# Side-chain replacements in a nanobody against a viral terminase

Target, a terminase sequence from a viral metagenome, possibly a single domain: MEDLILAKAGLGTIANSCQEEGMDTPEWVVDKLTLVSAEITNRNRADLQKRLRMLRAQEMADATPSERRRKRAQEIAELEKKLG

Starting nanobody (VHH), 126 residues: QVQLVESGGGLVQAGDSLRLSCAASGRLGDAVLIGWFRQALGKEREFVAVILWSEGVTYYTDSVKGRFTISRDNAKNTVYLQMNSLKPEDTAVYYCARNGPVLSLSVRDEEYYAYWGQGTQVTVSS

Here is the predicted structure of the unmutated complex.
């Protein structure tokens, strides 16, 4: 994830500089941004799915105090919304 | 003009939680990184976490993974650092920072960040 964040920020900086100069963003920059953005989305979705599986496993195994259950239920609901 | 203002620091006991805020001025667009760094007394400033503003994706240094969570609120132009299970080793001045127009080899590199807040002290007693 670190390298993808760096790549997205760097390519985005190049594109912004082109726009400020009234120039078209080079096609290779646009193509790379598309690929990097798709990979970020795929990895972020995979991480959220993993987190959701872990929280559900904890809920099934855990006779926890009401506060911990409430916080876990809130996080599950937020992850389900993001995964749509 | 880019301005960053930290808040939420304080004195807490080991095991406590604390949330830092970083209010940003100006447009936060597609290329913006907001990072948290910290500097303990007598040490070099070190990377803690970063968020890519446009996508909300994050990266953390290993010592804070699972304890700290960086997040954003688009409506308030604000980044948060939720710090749970605090340890005395987390005692430092915490800075938020934003990347400038200069490219870098790493999101962990202080020189990538052109704009810095004033810092907020976090002290964790044992």
């Amino acid at each position: 994830m670190e390298d993808l964040i760096l790549a997205k920020a760097g390519l985005g900086t190049i594109a912004n500089s082109c726009q400020e100069e009234g120039m078209d963003t080079p096609e290779w920059v646009v193509d790379k941004l598309t690929l990097v953005s798709a990979e970020i989305t795929n990895r972020n979705r995979a991480d959220l799915q993993k987190r959701l599986r872990m929280l559900r496993a904890q809920e099934m195994a855990d006779a926890t105090p009401s506060e911990r259950r409430r916080k876990r239920a809130q996080e599950i609901a937020e992850l389900e919304k993001k995964l749509g | 003009q880019v301005q960053l203002v930290e808040s939420g620091g304080g004195l807490v006991q080991a095991g406590d939680s604390l949330r830092l805020s970083c209010a940003a001025s100006g447009r936060l667009g597609d290329a913006v990184l907001i990072g948290w760094f910290r500097q303990a007394l007598g040490k070099e400033r070190e990377f803690v976490a970063v968020i890519l503003w446009s996508e909300g994706v994050t990266y953390y240094t290993d010592s804070v993974k699972g304890r700290f969570t960086i997040s954003r609120d688009n409506a308030k132009n604000t980044v948060y650092l939720q710090m749970n299970s605090l340890k005395p080793e987390d005692t430092a001045v915490y800075y938020c920072a934003r990347n400038g127009p200069v490219l870098s080899l790493s999101v962990r590199d202080e020189e990538y960040y052109a704009y810095w807040g004033q810092g907020t002290q976090v002290t964790v007693s044992s």

The site was largely helical, formed by target residues from Met1 to Asn16 and from Leu33 to Asn44. In the starting model, the nanobody's CDR1 lay against the target's Ala9 and Gly12, CDR2 reached Met1, Glu2, Ile5, Lys8, Ile40 and Asn44, and CDR3 covered Glu2, Leu6, Gly10 and Thr13. Numbering is sequential along each chain and follows no antibody scheme.

All structures and binding outcomes here were computed, and none came from an experiment. Each round made replacements in the parent sequence, the best nanobody up to that point, and was compared with it.

## Round 1: Y59H/L105H

Y59H/L105H ranked better than the starting design and became the parent sequence. In CDR2, His59 lay against the target's Glu2 and hydrogen-bonded to it, as Tyr59 had. In CDR3, His105 only grazed the target's Leu6, like the leucine before it. These unchanged contacts did not explain the gain.

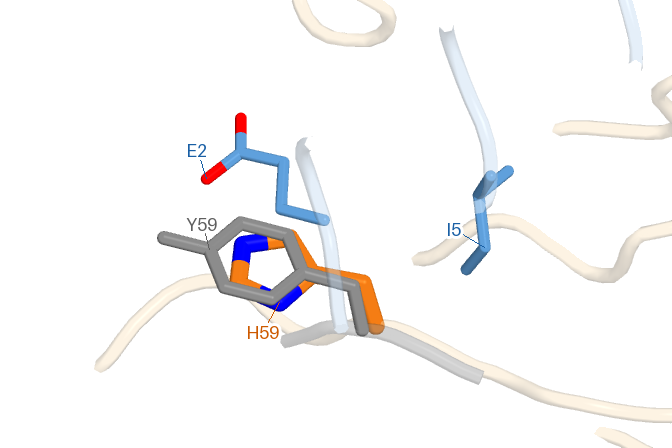
Y59H near target Glu2 and Ile5, with the old side chain gray, the new one orange and target residues blue. The close-ups each come from a single predicted structure, whose polar contacts are dashed; some don't hold up in repeat predictions, and the text doesn't count them.

## Round 2: A31M/H105W

With A31M/H105W, computed binding went down and the nanobody adopted a different pose. Ala31 in CDR1 had fitted against the target's Ala9 and Gly12, whereas Met31 found no stable contact. Trp105 brushed the target's Asp31 instead of Leu6. Either larger side chain may have been hard to accommodate, and neither was kept.

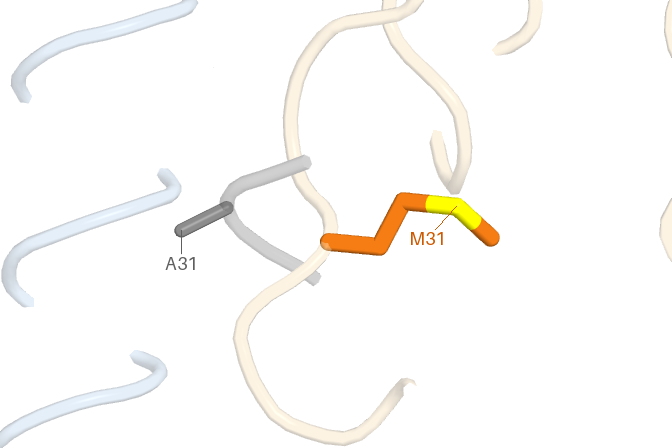
A31M, with the old binder laid onto the new pose and no target residue close enough to draw.

## Round 3: S106G

S106G ranked worse and was dropped. Ser106 in CDR3 had lightly touched the target's Glu2 and Leu6, while Gly106, in a changed pose, lay loosely near its Glu27 and Asp31. Glycine lacks the hydroxyl and frees the backbone, so the serine may have helped hold the loop in place.

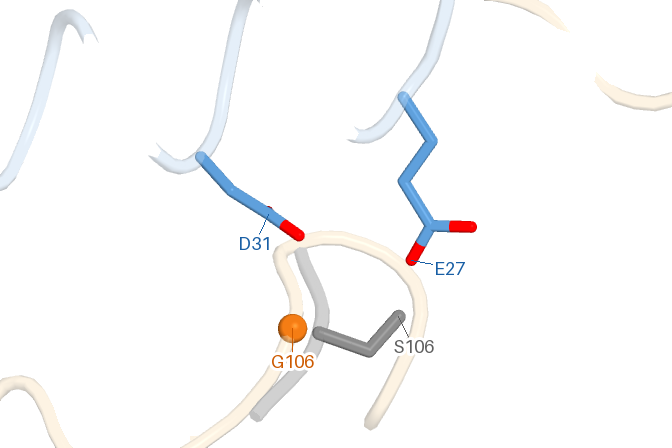
S106G with target Glu27 and Asp31, the old binder laid onto the new pose.

## Round 4: P101V/S104K

P101V/S104K sent computed binding sharply down, and the parent sequence stayed. These CDR3 positions had made only glancing contact, Pro101 with the target's Thr13 and Ser104 with its Leu6. The variant could not be placed reliably, so there were no new contacts to interpret.

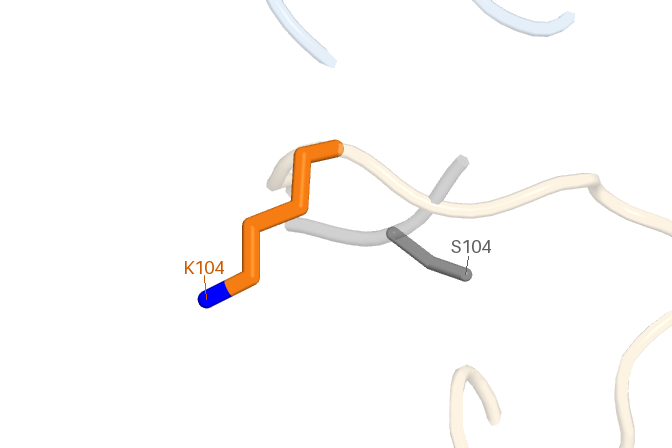
S104K, with the variant laid onto the earlier pose and no target residue close enough to draw.

## Round 5: D30E/H105K

D30E/H105K left computed binding essentially unchanged and was not adopted. Glu30 in CDR1 remained at the fringe of the target's Lys8, and Lys105 at the fringe of its Leu6, like the residues they replaced. The nanobody's Glu55 lost its packing against Lys8.

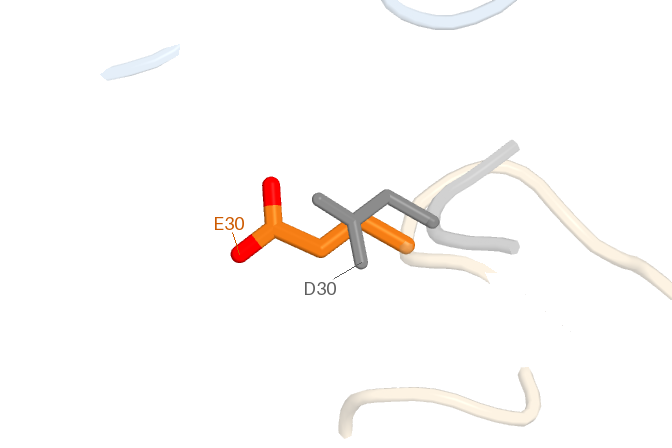
D30E, with no target residue close enough to draw.

## Round 6: L52M/R108K

The L52M/R108K variant ranked worse and was set aside. Met52 in CDR2 kept leucine's contacts with the target's Ile5 and Lys8 and added Ala9. Lys108 in CDR3 preserved arginine's salt bridge to the target's Glu2, and the nanobody's Leu33 gained contact with Ile5. Nothing in these contacts accounted for the decline.

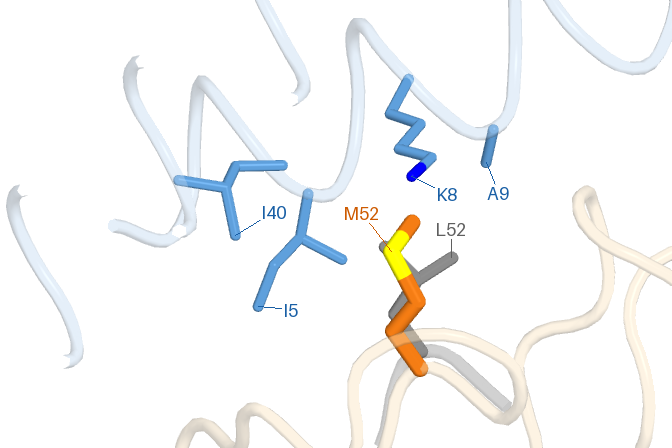
L52M among target Ile5, Lys8, Ala9 and Ile40.

## Round 7: Y112L

Computed binding went up with Y112L, which was carried forward. Tyr112 in CDR3 had rested on the target's Leu6, but the smaller Leu112 hardly reached it. Meanwhile, the nanobody's Leu33 came against the target's Ile5. Removing the ring may have let the surfaces settle together, although that same contact had appeared in round 6 without a gain.

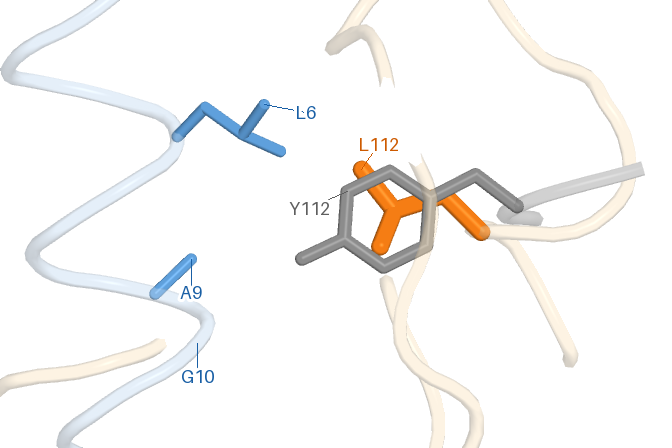
Y112L near target Leu6, Ala9 and Gly10.

## Round 8: D30E/A31G

D30E/A31G ranked better and became the parent sequence. Glu30, a methylene longer than aspartate, now lay against the target's Lys8. Ala31 had pressed on the target's Gly12, whereas Gly31 only skimmed Lys8, Ala9 and Gly12. The nanobody's Ser54 also gained a hydrogen bond to Lys8.

Glu30 had made no such close contact in round 5, so glycine may have given CDR1 room to approach. The backgrounds differed, however, and neither replacement was tested alone.

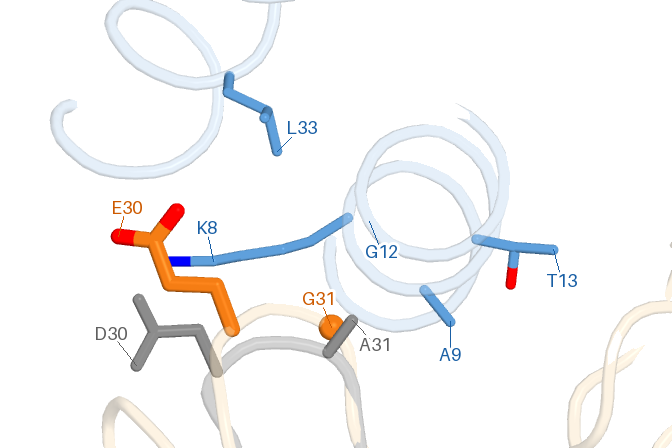
D30E/A31G with target Lys8, Ala9, Gly12, Thr13 and Leu33.

## Round 9: E55N/T58Y

E55N/T58Y ranked far worse and was discarded. In CDR2, Glu55 had formed a salt bridge with the target's Lys8 and lain against Lys8 and Ile40, while Thr58 had brushed its Met1 and Ile5. The variant had no dependable pose. Asparagine's shorter reach or tyrosine's bulk could have been responsible.

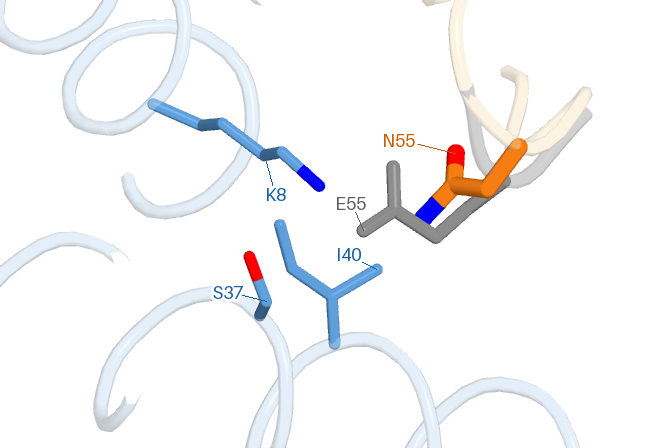
E55N near target Lys8, Ser37 and Ile40.

## Round 10: S54D

S54D made little difference to computed binding, and the parent sequence was retained. In CDR2, serine's hydrogen bond to the target's Lys8 became an aspartate salt bridge, and the nanobody's Glu30 gained contact with the target's Leu33. With Glu30 and Glu55 already beside that lysine, another carboxylate may have brought as much repulsion as attraction.

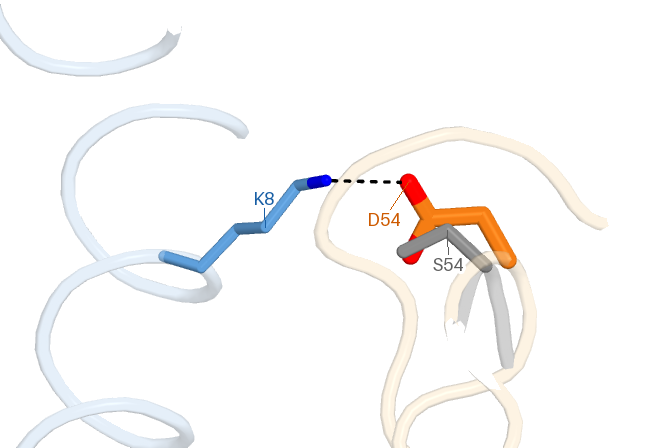
S54D beside target Lys8.

## Round 11: S54D/E55Q

With S54D/E55Q, computed binding went up, and both replacements were kept. Asp54 again bridged to the target's Lys8, and the nanobody's Glu30 again met the target's Leu33. Gln55 gave up glutamate's salt bridge but hydrogen-bonded to the target's Lys8, Thr41 and Ser37 backbone, while resting against Ser37 and Ile40. The nanobody's Leu52 lost contact with the target's Ile5.

Since S54D alone had been neutral, the gain pointed to E55Q, at least alongside Asp54. Glutamine matches glutamate in length but can donate hydrogen bonds, and its neutrality probably eased the crowding of negative charge.

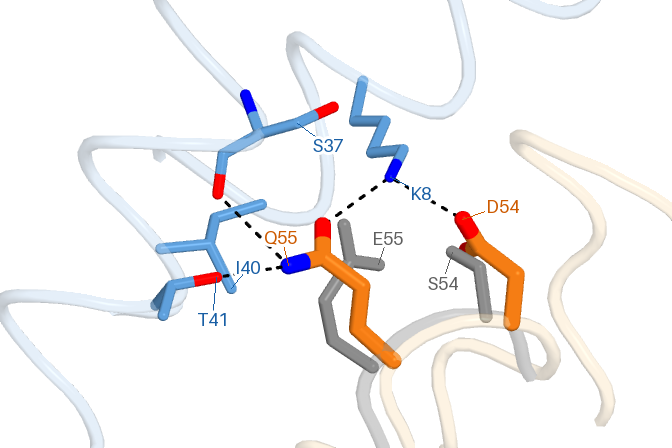
S54D/E55Q with target Lys8, Ser37, Ile40 and Thr41.

## Round 12: N99D/G100K

Computed binding dropped steeply with N99D/G100K, which was not kept. In CDR3, Asp99 stayed as peripheral to the target's Ala9 and Thr13 as Asn99 had been. Gly100 had hydrogen-bonded through the backbone to Thr13, but Lys100 held no consistent contact, and the nanobody's Leu103 left the target's Gly10. New contacts from its Leu52 to target Ile40 and its Pro101 to Thr13 evidently did not compensate.

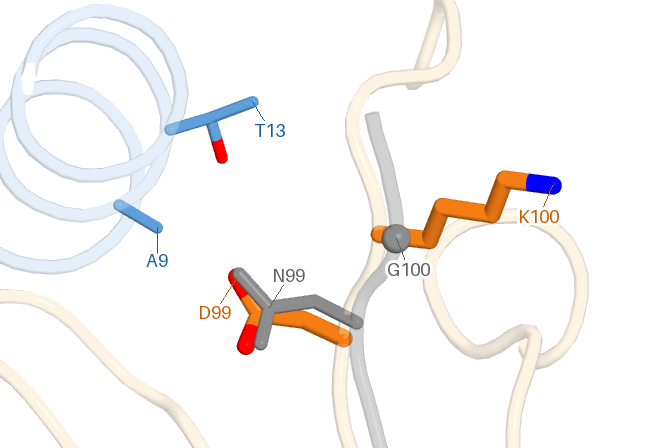
N99D/G100K near target Ala9 and Thr13.

## Round 13: T58V/G100R

T58V/G100R ranked far below the parent sequence and was dropped. Val58 lost threonine's faint contact with the target's Ile5, and the neighboring Val57 lost the target's Met1. Arg100 only grazed the target's Thr13, without glycine's backbone hydrogen bond. As in round 12, the nanobody's Pro101 met Thr13 and its Leu103 left target Gly10, suggesting that a side chain at position 100 displaced the loop.

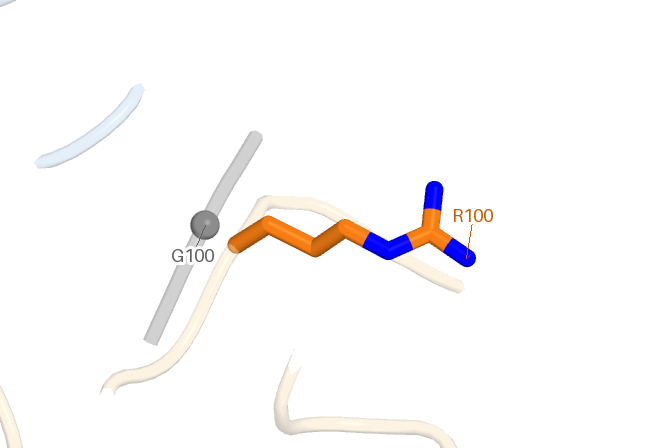
G100R, with no target residue close enough to draw.

## Round 14: V57R/N99Y

For V57R/N99Y, computed binding went far down, and the parent sequence stood. Val57 in CDR2 had nestled among the target's Met1, Ile5, Ile40 and Asn44, while Asn99 had only skirted its Ala9 and Thr13. No trustworthy pose emerged. A long, charged arginine plausibly suited that mostly nonpolar patch poorly, though Tyr99 may have contributed.

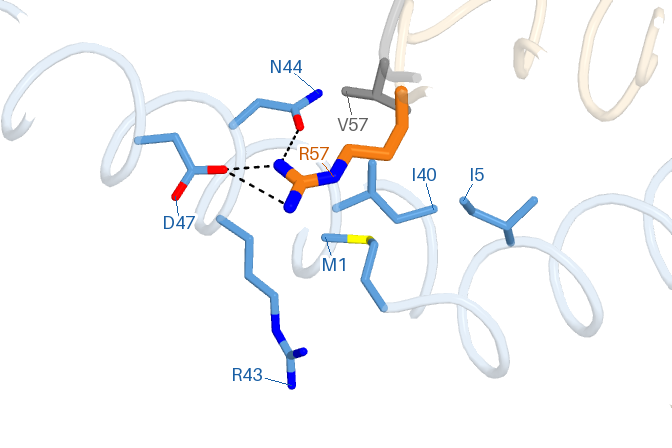
V57R among target Met1, Ile5, Ile40, Arg43, Asn44 and Asp47.

## Round 15: P101Y/R108Y

P101Y/R108Y ranked worse and was not carried forward. Tyr101 made fuller contact with the target's Thr13 than proline had and hydrogen-bonded to its Glu20. Tyr108, however, could not reproduce arginine's salt bridge and scarcely reached the target's Glu2. The nanobody's Leu103 and Val107 also lost target Gly10 and Ile5, respectively. These losses appeared to outweigh the additions.

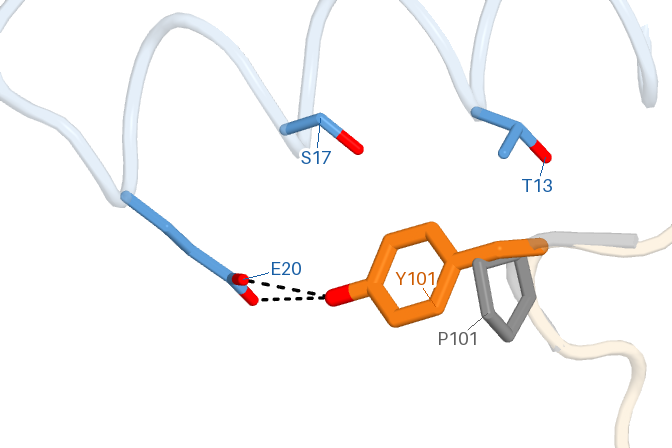
P101Y with target Thr13, Ser17 and Glu20.

## Round 16: P101M/L103I

P101M/L103I ranked about level with the parent sequence, which remained in place. Met101 settled against the target's Thr13, which proline had only brushed, while the beta-branched Ile103 loosened leucine's contact with its Gly10. The effects may have cancelled, or both may have been small.

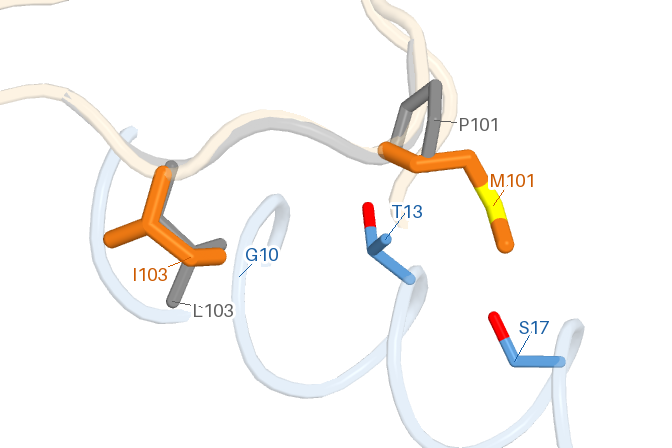
P101M/L103I with target Gly10, Thr13 and Ser17.

## Round 17: L33P/P101D

L33P/P101D brought computed binding down heavily and was discarded. The nanobody's Leu33 in CDR1 had covered the target's Ile5 and Ala9, but the pose changed and Pro33 met its Thr34 instead. Asp101 lost even proline's light contact with target Thr13. Proline at position 33 removed both a hydrophobic anchor and a backbone NH, a plausible cause that was not isolated.

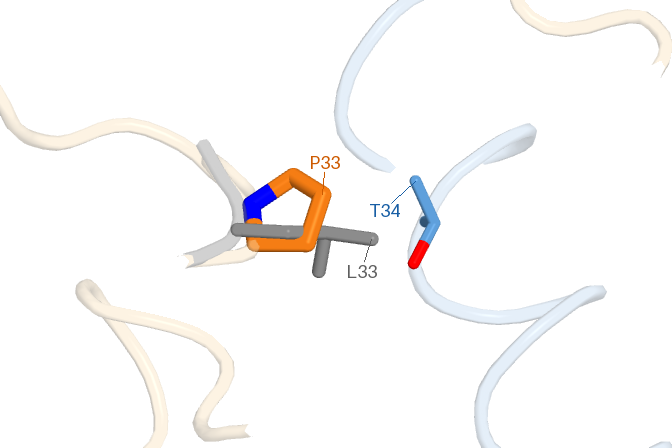
L33P with target Thr34, the old binder laid onto the new pose.

## Round 18: D54N/G100D

D54N/G100D ranked much worse and was not adopted. The salt bridge from Asp54 to the target's Lys8 and the backbone hydrogen bond from Gly100 to its Thr13 both vanished, and neither new residue held a contact in the altered pose. Neutral serine had been tolerated at position 54, albeit beside Glu55, which made G100D the likelier cause.

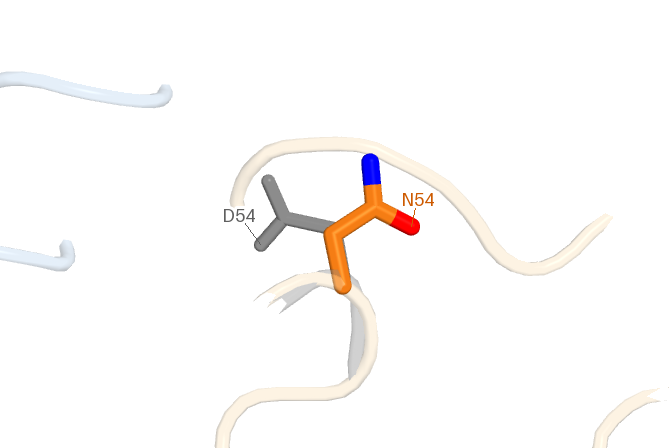
D54N, with the old binder laid onto the new pose and no target residue close enough to draw.

## The final design

The best design overall came from round 11 and carried D30E/A31G/S54D/E55Q/Y59H/L105H/Y112L. It ranked far better than the start, and its interface was predicted with moderate confidence.

Final sequence: QVQLVESGGGLVQAGDSLRLSCAASGRLGEGVLIGWFRQALGKEREFVAVILWDQGVTHYTDSVKGRFTISRDNAKNTVYLQMNSLKPEDTAVYYCARNGPVLSHSVRDEELYAYWGQGTQVTVSS

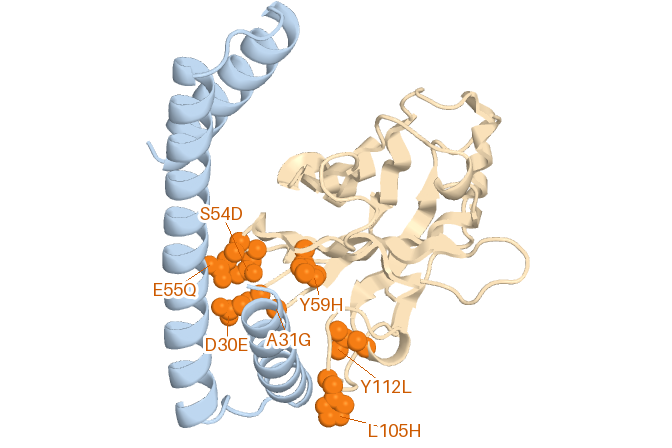
The final complex, with the target pale blue, the binder pale orange and side chains that differ from the start as orange spheres.

## What this target wants from a binder

The predictions favored a hydrophobic center with polar partners around it. The nanobody's Leu33, Val57 and Val107 surrounded the target's Ile5 and extended to its Met1, Leu6, Ala9 and Ile40, while Leu103 covered its Gly10. At position 112, leucine was preferred to tyrosine.

The target's Lys8 was best served by salt bridges from the nanobody's Glu30 and Asp54, packing from Leu52, and a neutral Gln55 that also reached target Ser37 and Thr41. The target's Glu2 took hydrogen bonds from the nanobody's His59 and Ser106 and a salt bridge from Arg108.

Where the nanobody's loops approached the helix, the predictions favored glycine, at position 31 near target Gly12 and at position 100 beside target Thr13. Every variant replacing Gly100 ranked far worse, though each carried another replacement. Glycine at 106 was unfavorable by itself, while proline at 33, arginine at 57 and loss of the positive charge at 108 were suspect on paired evidence only. Added contacts or an extra salt bridge did not by themselves ensure better computed binding.